# A minibinder against a Chromatiales SIS domain-containing protein

Target, an SIS domain-containing protein from Chromatiales: MTDMLSIVQNRLHQTLSQLDIVLAPQVEPLLQAAGAMLHTVLNGQKILVCGARERSQLAAHFARLMVGQFEHERPGLPVISLQEFPGGHEPYAKAIRALGAQNDVLFAIARHDSDGLQPALKAARERGMVIVLLTSGNTERLMAEMSTQDSLLCLESNGEGIVHEAQLILIHALCDLIDRQLLGITE

Starting binder, 68 residues: MSASALEFFRQILRERLAYFARSIPPGESPEDLRRRVEEALAIFRPIADRYPEVRELIEEVAEEFLSQ

Computed backbone of the complex, before any changes:
């Protein structure tokens, strides 16, 4: 019988190695995304966050950390996690049209394009919002709804676990970067 | 700008100055401290330029801090 301890250790090591590769290209897009969110907060605007299917948990988690706190005490930031509307072909677009205002941010989190992302991005664009998109897979169609002021964090992996784990890491990094810049924390 | 938005900015300004206060050396001159407070709050200049009530709030919070 193969040593299961070694199998587990190797699995965890491979996960960390894969995350290092997947996250390395995201540093500049992450800074751009955090800057857009900070700018929105500093202009008295709000962030709408949505997550397709199981990514709704990540969207709710982000909103909880922003309205509550992450690692630094401060007042709640103006983030609303959107719910998926049942029975629709465009599960987020209606809420974005109703709630999004010019210069608000839409933070959209999904596994890939087929999760109803394009209608949501189109709705945000129609409302004059800035888009932050965190996804994986082919983004060619989605980029047609985006401009240079928007941020794309596209994870180059087809691994379900790795993509989900990387998205959580990037969410925490966004919270940290926004907090540090808002509060002037340099350490 | 709504009253709730102004209260949000008041709380953020106070919290930012609370973090700033952790790095102040003892015995700093009043003129130097005022300048450093203005620098610490400079990130709010764009919103203050759009909304005079935010500019007044920044001045109020800064003077509150400096009076300590």
């Amino acid at each position: 019988m193969t040593d299961m301890l070694s199998i587990v250790q190797n699995r965890l090591h491979q996960t960390l190695s894969q995350l290092d590769i997947v996250l390395a290209p995201q540093v500049e897009p992450l800074l751009q995304a955090a800057g857009a969110m900070l700018h929105t907060v500093l202009n008295g605007q709000k962030i709408l966050v949505c997550g397709a299917r199981e990514r709704s948990q990540l969207a709710a988690h982000f909103a909880r950390l922003m309205v509550g706190q992450f690692e630094h005490e401060r007042p709640g930031l103006p983030v609303i996690s959107l719910q998926e509307f049942p029975g629709g072909h465009e599960p987020y677009a209606k809420a974005i049209r109703a709630l999004g205002a010019q210069n608000d941010v839409l933070f959209a989190i999904a596994r890939h394009d087929s999760d109803g992302l394009q209608p949501a991005l189109k709705a945000a664009r129609e409302r004059g919002m800035v888009i932050v998109l965190l996804t994986s897979g082919n983004t060619e169609r989605l980029m047609a709804e985006m401009s240079t002021q928007d941020s794309l964090l596209c994870l180059e992996s087809n691994g379900e676990g790795i993509v989900h784990e990387a998205q959580l890491i990037l969410i925490h990094a966004l919270c940290d970067l926004i907090d540090r810049q808002l509060l002037g924390i340099t350490e | 700008m709504s009253a709730s938005a102004l209260e949000f900015f008041r709380q953020i300004l106070r919290e930012r100055l609370a973090y700033f206060a952790r790095s102040i050396p003892p015995g700093e001159s009043p003129e130097d401290l005022r300048r450093r407070v203005e620098e610490a709050l400079a990130i709010f200049r764009p919103i203050a330029d759009r909304y005079p009530e935010v500019r007044e709030l920044i001045e109020e919070v800064a003077e509150e801090f400096l009076s300590q």

The site on the target combines helical residues around L42 and L182 with a loop running from H72 to P78. Binder helix 1 lies against this loop and reaches target L182, L183 and I185, while helix 2 meets target L42 and N43. All structures and binding effects here are computed estimates that experiments would have to confirm.

Each trial makes substitutions in the best design so far and is compared with it. Residues belong to the binder unless marked as the target's.

## Helix 1 and the surface around target P75

Problem 1. Q11 rests on target P75, E15 only grazes the target, and A40 has no steady contact. Is this binder improved by Q11→E + E15→Y + A40→N?

Solution. It appears so: predicted binding improves greatly, and all three substitutions carry forward. E11 stays on target P75, Y15 lies against target E73, R74 and P75, and N40 makes no steady contact. Nearby, F8 gains target P78, and Y19 hydrogen-bonds to the target's E73 backbone. A broad ring covering the loop plausibly helps, though it is not tested alone.

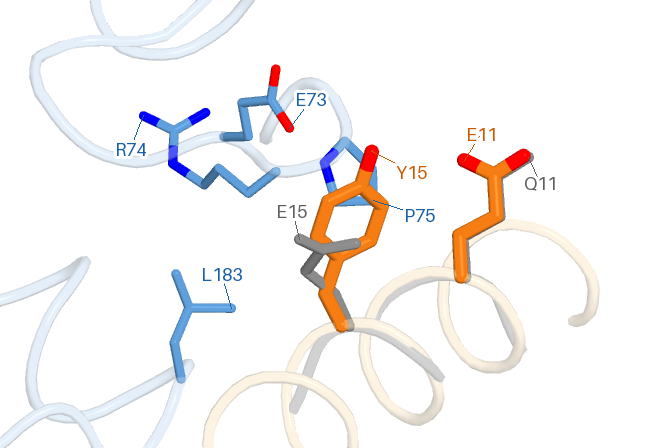
E15→Y + Q11→E beside target E73, R74 and P75, with old side chains gray, new ones orange and target residues blue. Only one of the repeated predictions is pictured each time, with dashes for its possible hydrogen bonds; the text counts only contacts that most of the models share.

Problem 2. E11 touches target P75, I12 sits against target P75 and L182, and R22 brushes target E187. Does E11→Q + I12→A + R22→Y make this a better binder?

Solution. No, a far worse one is predicted, with no reliable placement on the target. The starting design docks with Q11, so suspicion falls on the other changes, especially the loss of hydrophobic bulk at 12.

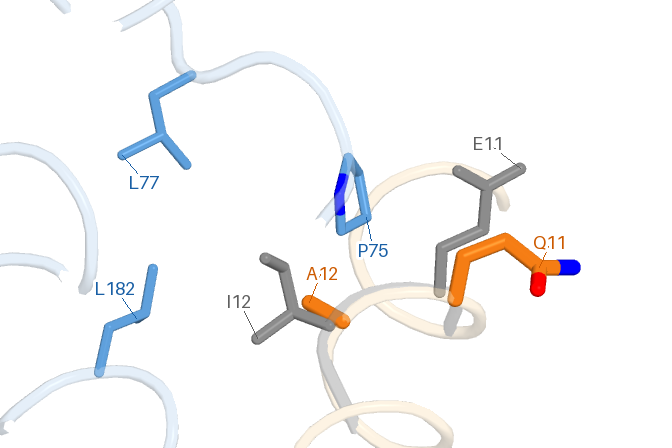
I12→A + E11→Q, overlaid on the earlier pose, with target P75, L77 and L182.

Problem 3. I12 spans target P75 and L182, and F44 leans on target L42. Does I12→Y + F44→L strengthen or weaken the complex?

Solution. It weakens the modelled complex. Y12 trades target P75 for L42, while touching target L182 and hydrogen-bonding to its backbone. L44 keeps target L42, and F8 shifts from target P78 to P75. Tyrosine may be too large for isoleucine's seat, although L44 could also contribute.

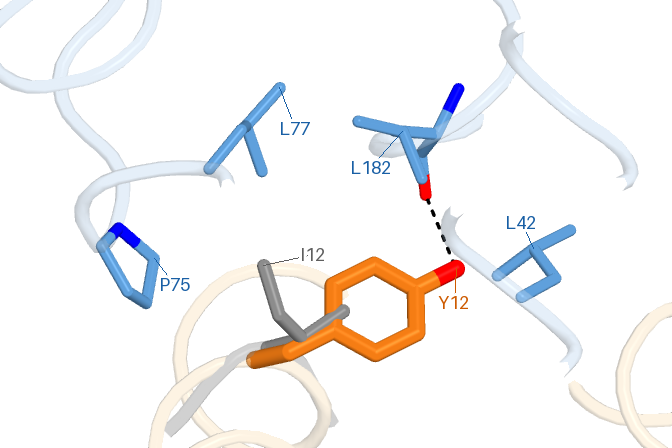
I12→Y among target L42, P75, L77 and L182.

Problem 4. Y15 covers target E73, R74 and P75, and I47 touches target N43. What is the expected affinity change for Y15→Q + I47→S?

Solution. A decrease. Q15 retains only target R74, and S47 hydrogen-bonds to the target's L42 backbone. F8 and F9 lose target P78 and G44, respectively. The new polar bond apparently cannot repay the lost packing.

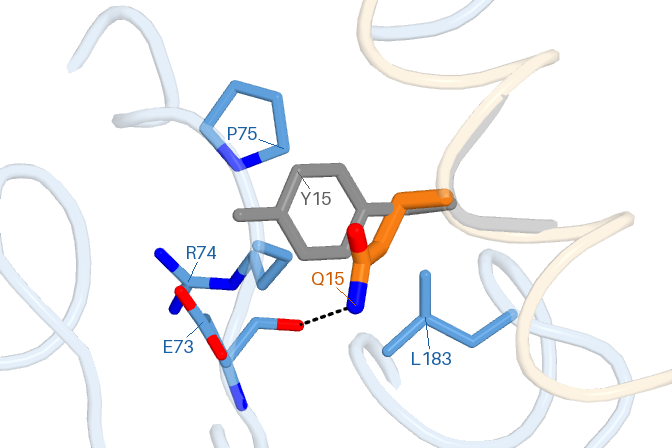
Y15→Q beside target E73, R74 and P75.

Problem 5. Y15 covers the target loop. R16 hydrogen-bonds to the backbone of target Q181 and L182, and Y19 to that of target E73; both touch target L183. Should Y15→G + R16→Y + Y19→F be considered a downgrade?

Solution. Yes, a large predicted downgrade, with no trustworthy bound arrangement. Glycine removes a ring and tends to destabilize helices, while phenylalanine lacks tyrosine's hydrogen-bonding hydroxyl. Either change, or the new bulk at 16, could be responsible.

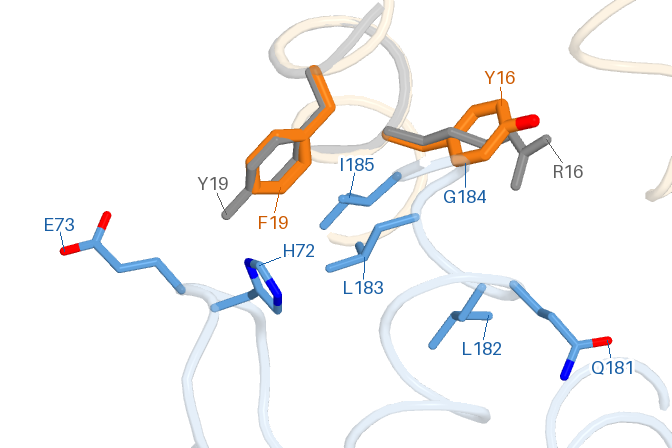
Y19→F + R16→Y, overlaid on the earlier pose, with target E73, Q181, L182 and L183.

## Helix 2 and the flanks of helix 1

Problem 6. F8 nestles against target V41, L77 and P78, while I43 and F44 press on target L42. Is this binder improved by F8→Y + I43→A + F44→M?

Solution. It appears not; predicted binding worsens sharply. Y8 exchanges its packing for a hydrogen bond to the target's G76 backbone, A43 loses contact, and M44 only skims target L42 and L182. Although I47 gains target L42 and Y51 bonds to target N43, reduced nonpolar contact on both helices probably matters more.

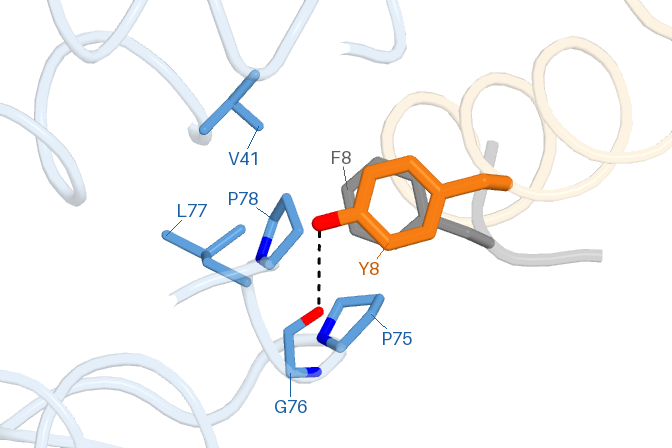
F8→Y near target V41, G76, L77 and P78.

Problem 7. Y19 bonds to the target's E73 backbone and rests on target L183 and I185; F44 touches target L42. Does Y19→R + F44→L make this a better binder?

Solution. No, a much worse one, by prediction. R19 keeps target I185 and forms a salt bridge with target E187, but loses tyrosine's other contacts. L44 hardly reaches target L42. A charge pair seems a poor exchange for the packing and backbone bond.

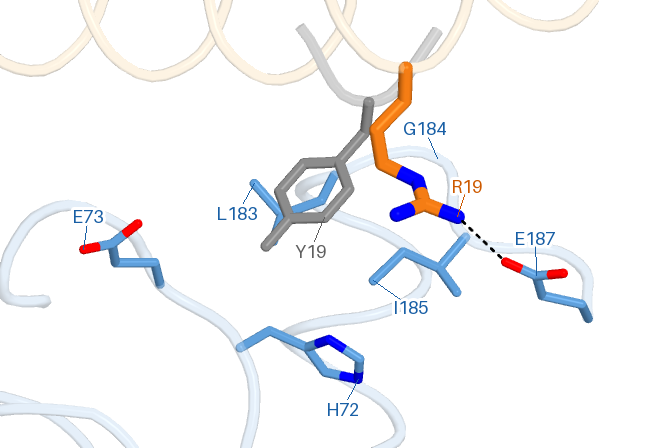
Y19→R with target E73, L183, I185 and E187.

Problem 8. F8 contacts target V41, L77 and P78, and I12 contacts target P75 and L182. Does F8→N + I12→F strengthen or weaken the complex?

Solution. It greatly weakens the modelled complex. N8 only hydrogen-bonds to the target's G76 backbone. F12 spreads over target R74, P75, L77, L182 and L183, yet F9, E11 and I47 lose contacts. The larger ring may unseat its neighbors, and a polar residue at 8 again gives up hydrophobic packing.

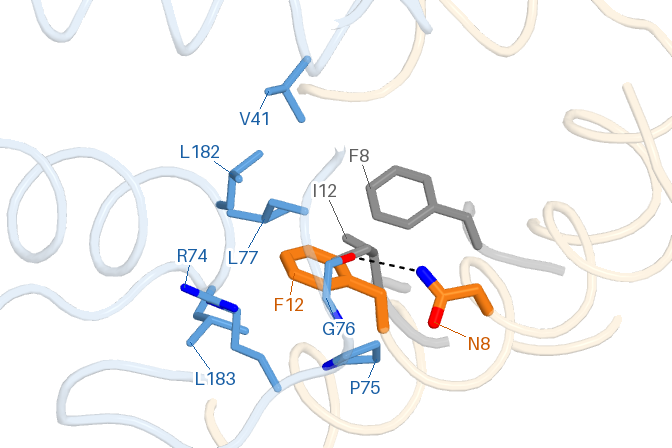
I12→F + F8→N with target P75, G76, L77 and L182.

Problem 9. R22 grazes target E187, and R50 grazes target N43. What is the expected affinity change for R22→E + R50→K?

Solution. None to speak of, and the substitutions are not kept. Neither new residue holds a steady contact, suggesting that these light touches contribute little.

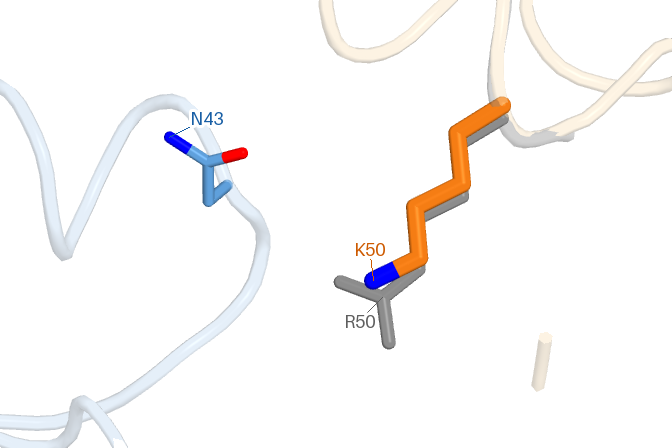
R50→K beside target N43.

Problem 10. Y15 lies on target E73, R74 and P75, while Y51 and V54 have no steady target partners. Should Y15→F + Y51→H + V54→A be considered a downgrade?

Solution. Yes, a predicted downgrade. F15 keeps the same partners, H51 brushes target N43, and A54 stays clear. F8, F9 and I43 lose some packing, while I47 gains target L42. Contacts at the substituted positions do not explain the decline, so it cannot be pinned on Y15's hydroxyl.

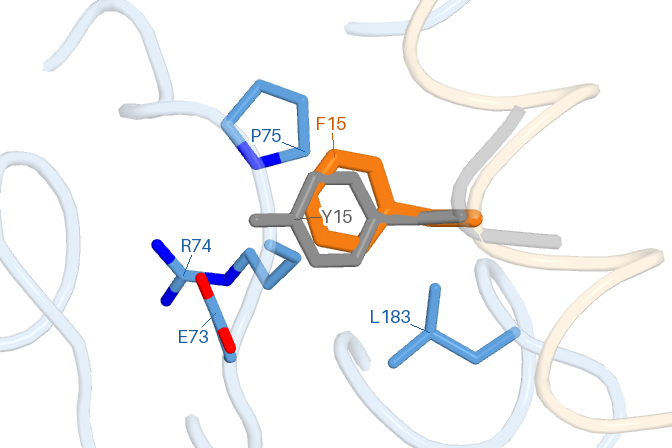
Y15→F against target E73, R74 and P75.

Problem 11. F8 sits against target V41, L77 and P78; L13 and Y51 make no lasting target contact. Is this binder improved by F8→L + L13→A + Y51→K?

Solution. It appears so: predicted binding improves, and this becomes the best design so far. L8 settles on target P75 and P78, while A13 and K51 remain off the interface. R16 adds packing against target L182, and I12 loses target P75. A smaller hydrophobic residue at 8 may suit the loop, but its effect is not isolated.

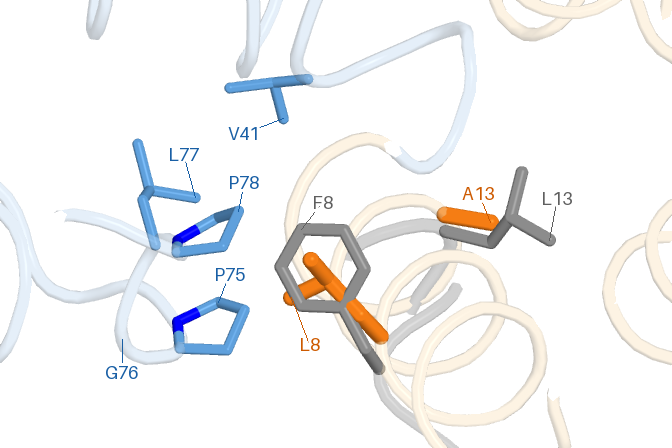
F8→L + L13→A with target V41, P75, L77 and P78.

## The surface around target L183, and the interface rim

Problem 12. A5 brushes target G44, and R50 now hydrogen-bonds to target N43. Y19 holds the target's E73 backbone, L183 and I185. Does A5→D + Y19→W + R50→A make this a better binder?

Solution. No, a worse one is predicted. W19 retains only target I185, D5 and A50 have no steady partners, and L8 loses target P78, though I12 regains target P75. Tryptophan probably cannot reproduce tyrosine's bonding geometry, and the other changes may add to the cost.

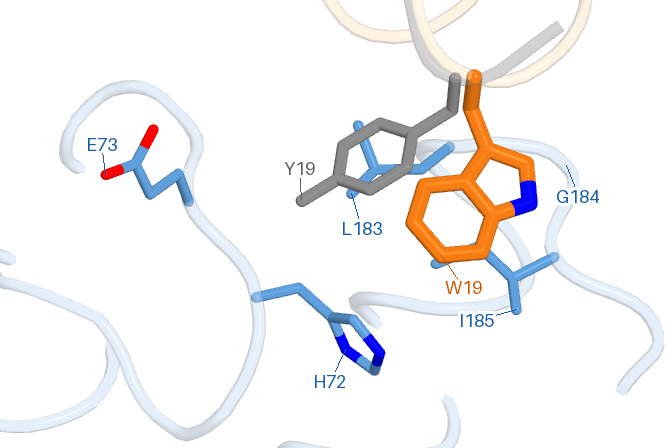
Y19→W near target E73, L183 and I185.

Problem 13. M1 skims target N43 and G44, and E11 touches target P75. R16 bonds to the backbone of target Q181 and L182 and lies against target L182 and L183. Does M1→G + E11→D + R16→Q strengthen or weaken the complex?

Solution. It is predicted to weaken it greatly. G1 has no steady contact, and D11 keeps target P75. Q16 retains the target's L182 backbone bond and L183 packing, but loses target Q181. Meanwhile, I12 gains target P75 and I43 gains target L38. These modest shifts do not explain so large a drop.

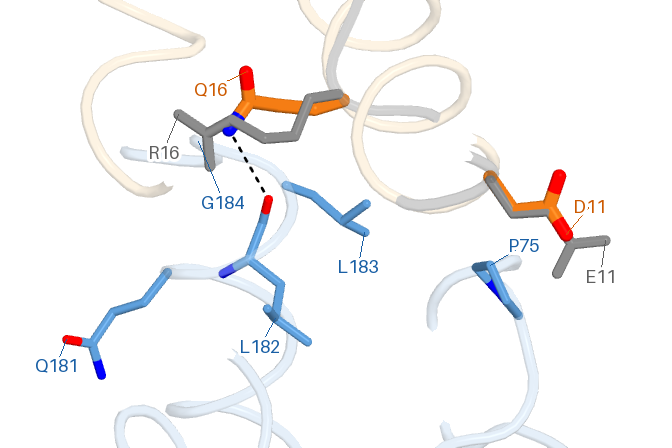
R16→Q + E11→D with target P75, Q181, L182 and L183.

Problem 14. F9 rests on target L42 and G44, and R16 engages target Q181, L182 and L183. What is the expected affinity change for F9→L + R16→N?

Solution. An increase, and both substitutions carry forward. L9 keeps target L42, and N16 makes the same contacts as Q16 in the previous trial, so the bond to target Q181 looks dispensable. M1, A5 and I12 gain packing on target N43, G44 and P75, respectively. Smaller side chains may let helix 1 sit more snugly, though neither substitution can be credited alone.

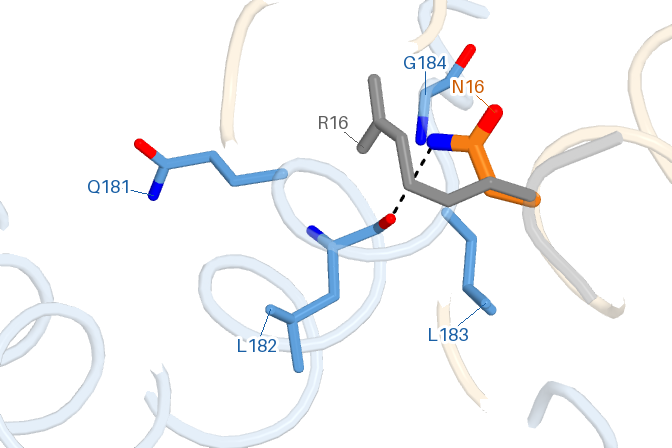
R16→N beside target Q181, L182 and L183.

Problem 15. E11 touches target P75, Y15 covers target E73 through P75, and N40 grazes target L183 and G184. Should E11→M + Y15→H + N40→Y be considered a downgrade?

Solution. Yes, a severe predicted downgrade, leaving no dependable structure from which to read contacts. Histidine may cover the loop less well than tyrosine, or Y40 may crowd the interface; M11 could also matter.

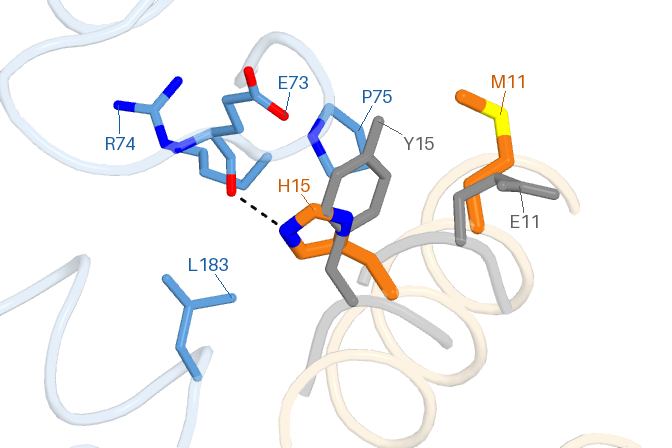
Y15→H + E11→M with target E73, R74 and P75.

Problem 16. Neither I24, in a loop, nor E56, in helix 3, steadily touches the target. Is this binder improved by I24→V + E56→R?

Solution. It appears not; predicted binding is about the same, and neither is kept. Both new residues also stay off the interface, which probably explains the indifference.

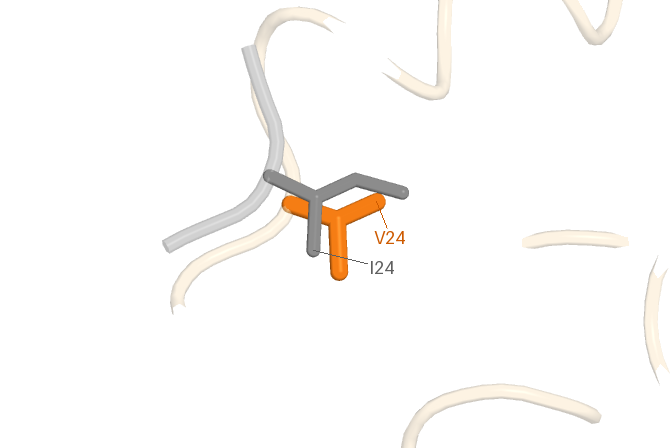
I24→V, with no target residue close enough to draw.

Problem 17. N16 bonds to the target's L182 backbone and touches target L183, N40 skims target L183 and G184, and I43 presses on target L38, L42 and Q181. Does N16→W + N40→L + I43→P make this a better binder?

Solution. No, a far worse one is predicted, and no convincing complex emerges. Proline probably disrupts helix 2, and tryptophan may not fit where asparagine meets the target backbone. The effects cannot be separated.

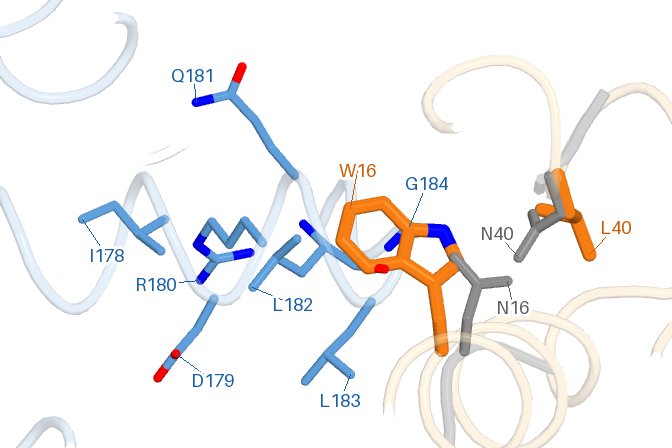
N16→W + N40→L, overlaid on the earlier pose, with target Q181, L182, L183 and G184.

## The whole interface

The best design overall comes from trial 14 and is predicted to bind far better than the start. It carries F8→L + F9→L + Q11→E + L13→A + E15→Y + R16→N + A40→N + Y51→K.

Final binder: MSASALELLREIARYNLAYFARSIPPGESPEDLRRRVEENLAIFRPIADRKPEVRELIEEVAEEFLSQ

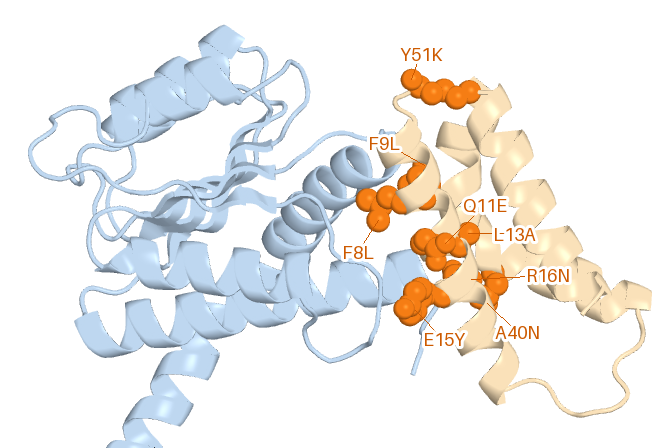
The final complex, with the target pale blue, the binder pale orange and side chains that differ from the start as orange spheres.

The predictions favor a helix that covers the target's loop and nearby leucines while hydrogen-bonding to exposed backbone. Because substitutions come in groups, each positional preference is an inference. Y15 suits the target's E73 to P75 stretch, and Y19 combines a bond to target E73 with packing on target H72, L183 and I185. Medium-sized hydrophobic residues suit positions 8, 9 and 12, with E11 alongside on target P75. Position 16 favors a hydrogen-bond donor for the target's L182 backbone, such as asparagine or arginine, though that bond alone is no guarantee. On helix 2, I43, F44 and I47 supply nonpolar cover around target L42 and N43.

The predictions disfavor designs with polar groups at 8, alanine or aromatic rings at 12, rings at 16, replacements for Y15 or Y19, or alanine or proline at 43. They also argue against trading established packing for a new hydrogen bond or salt bridge.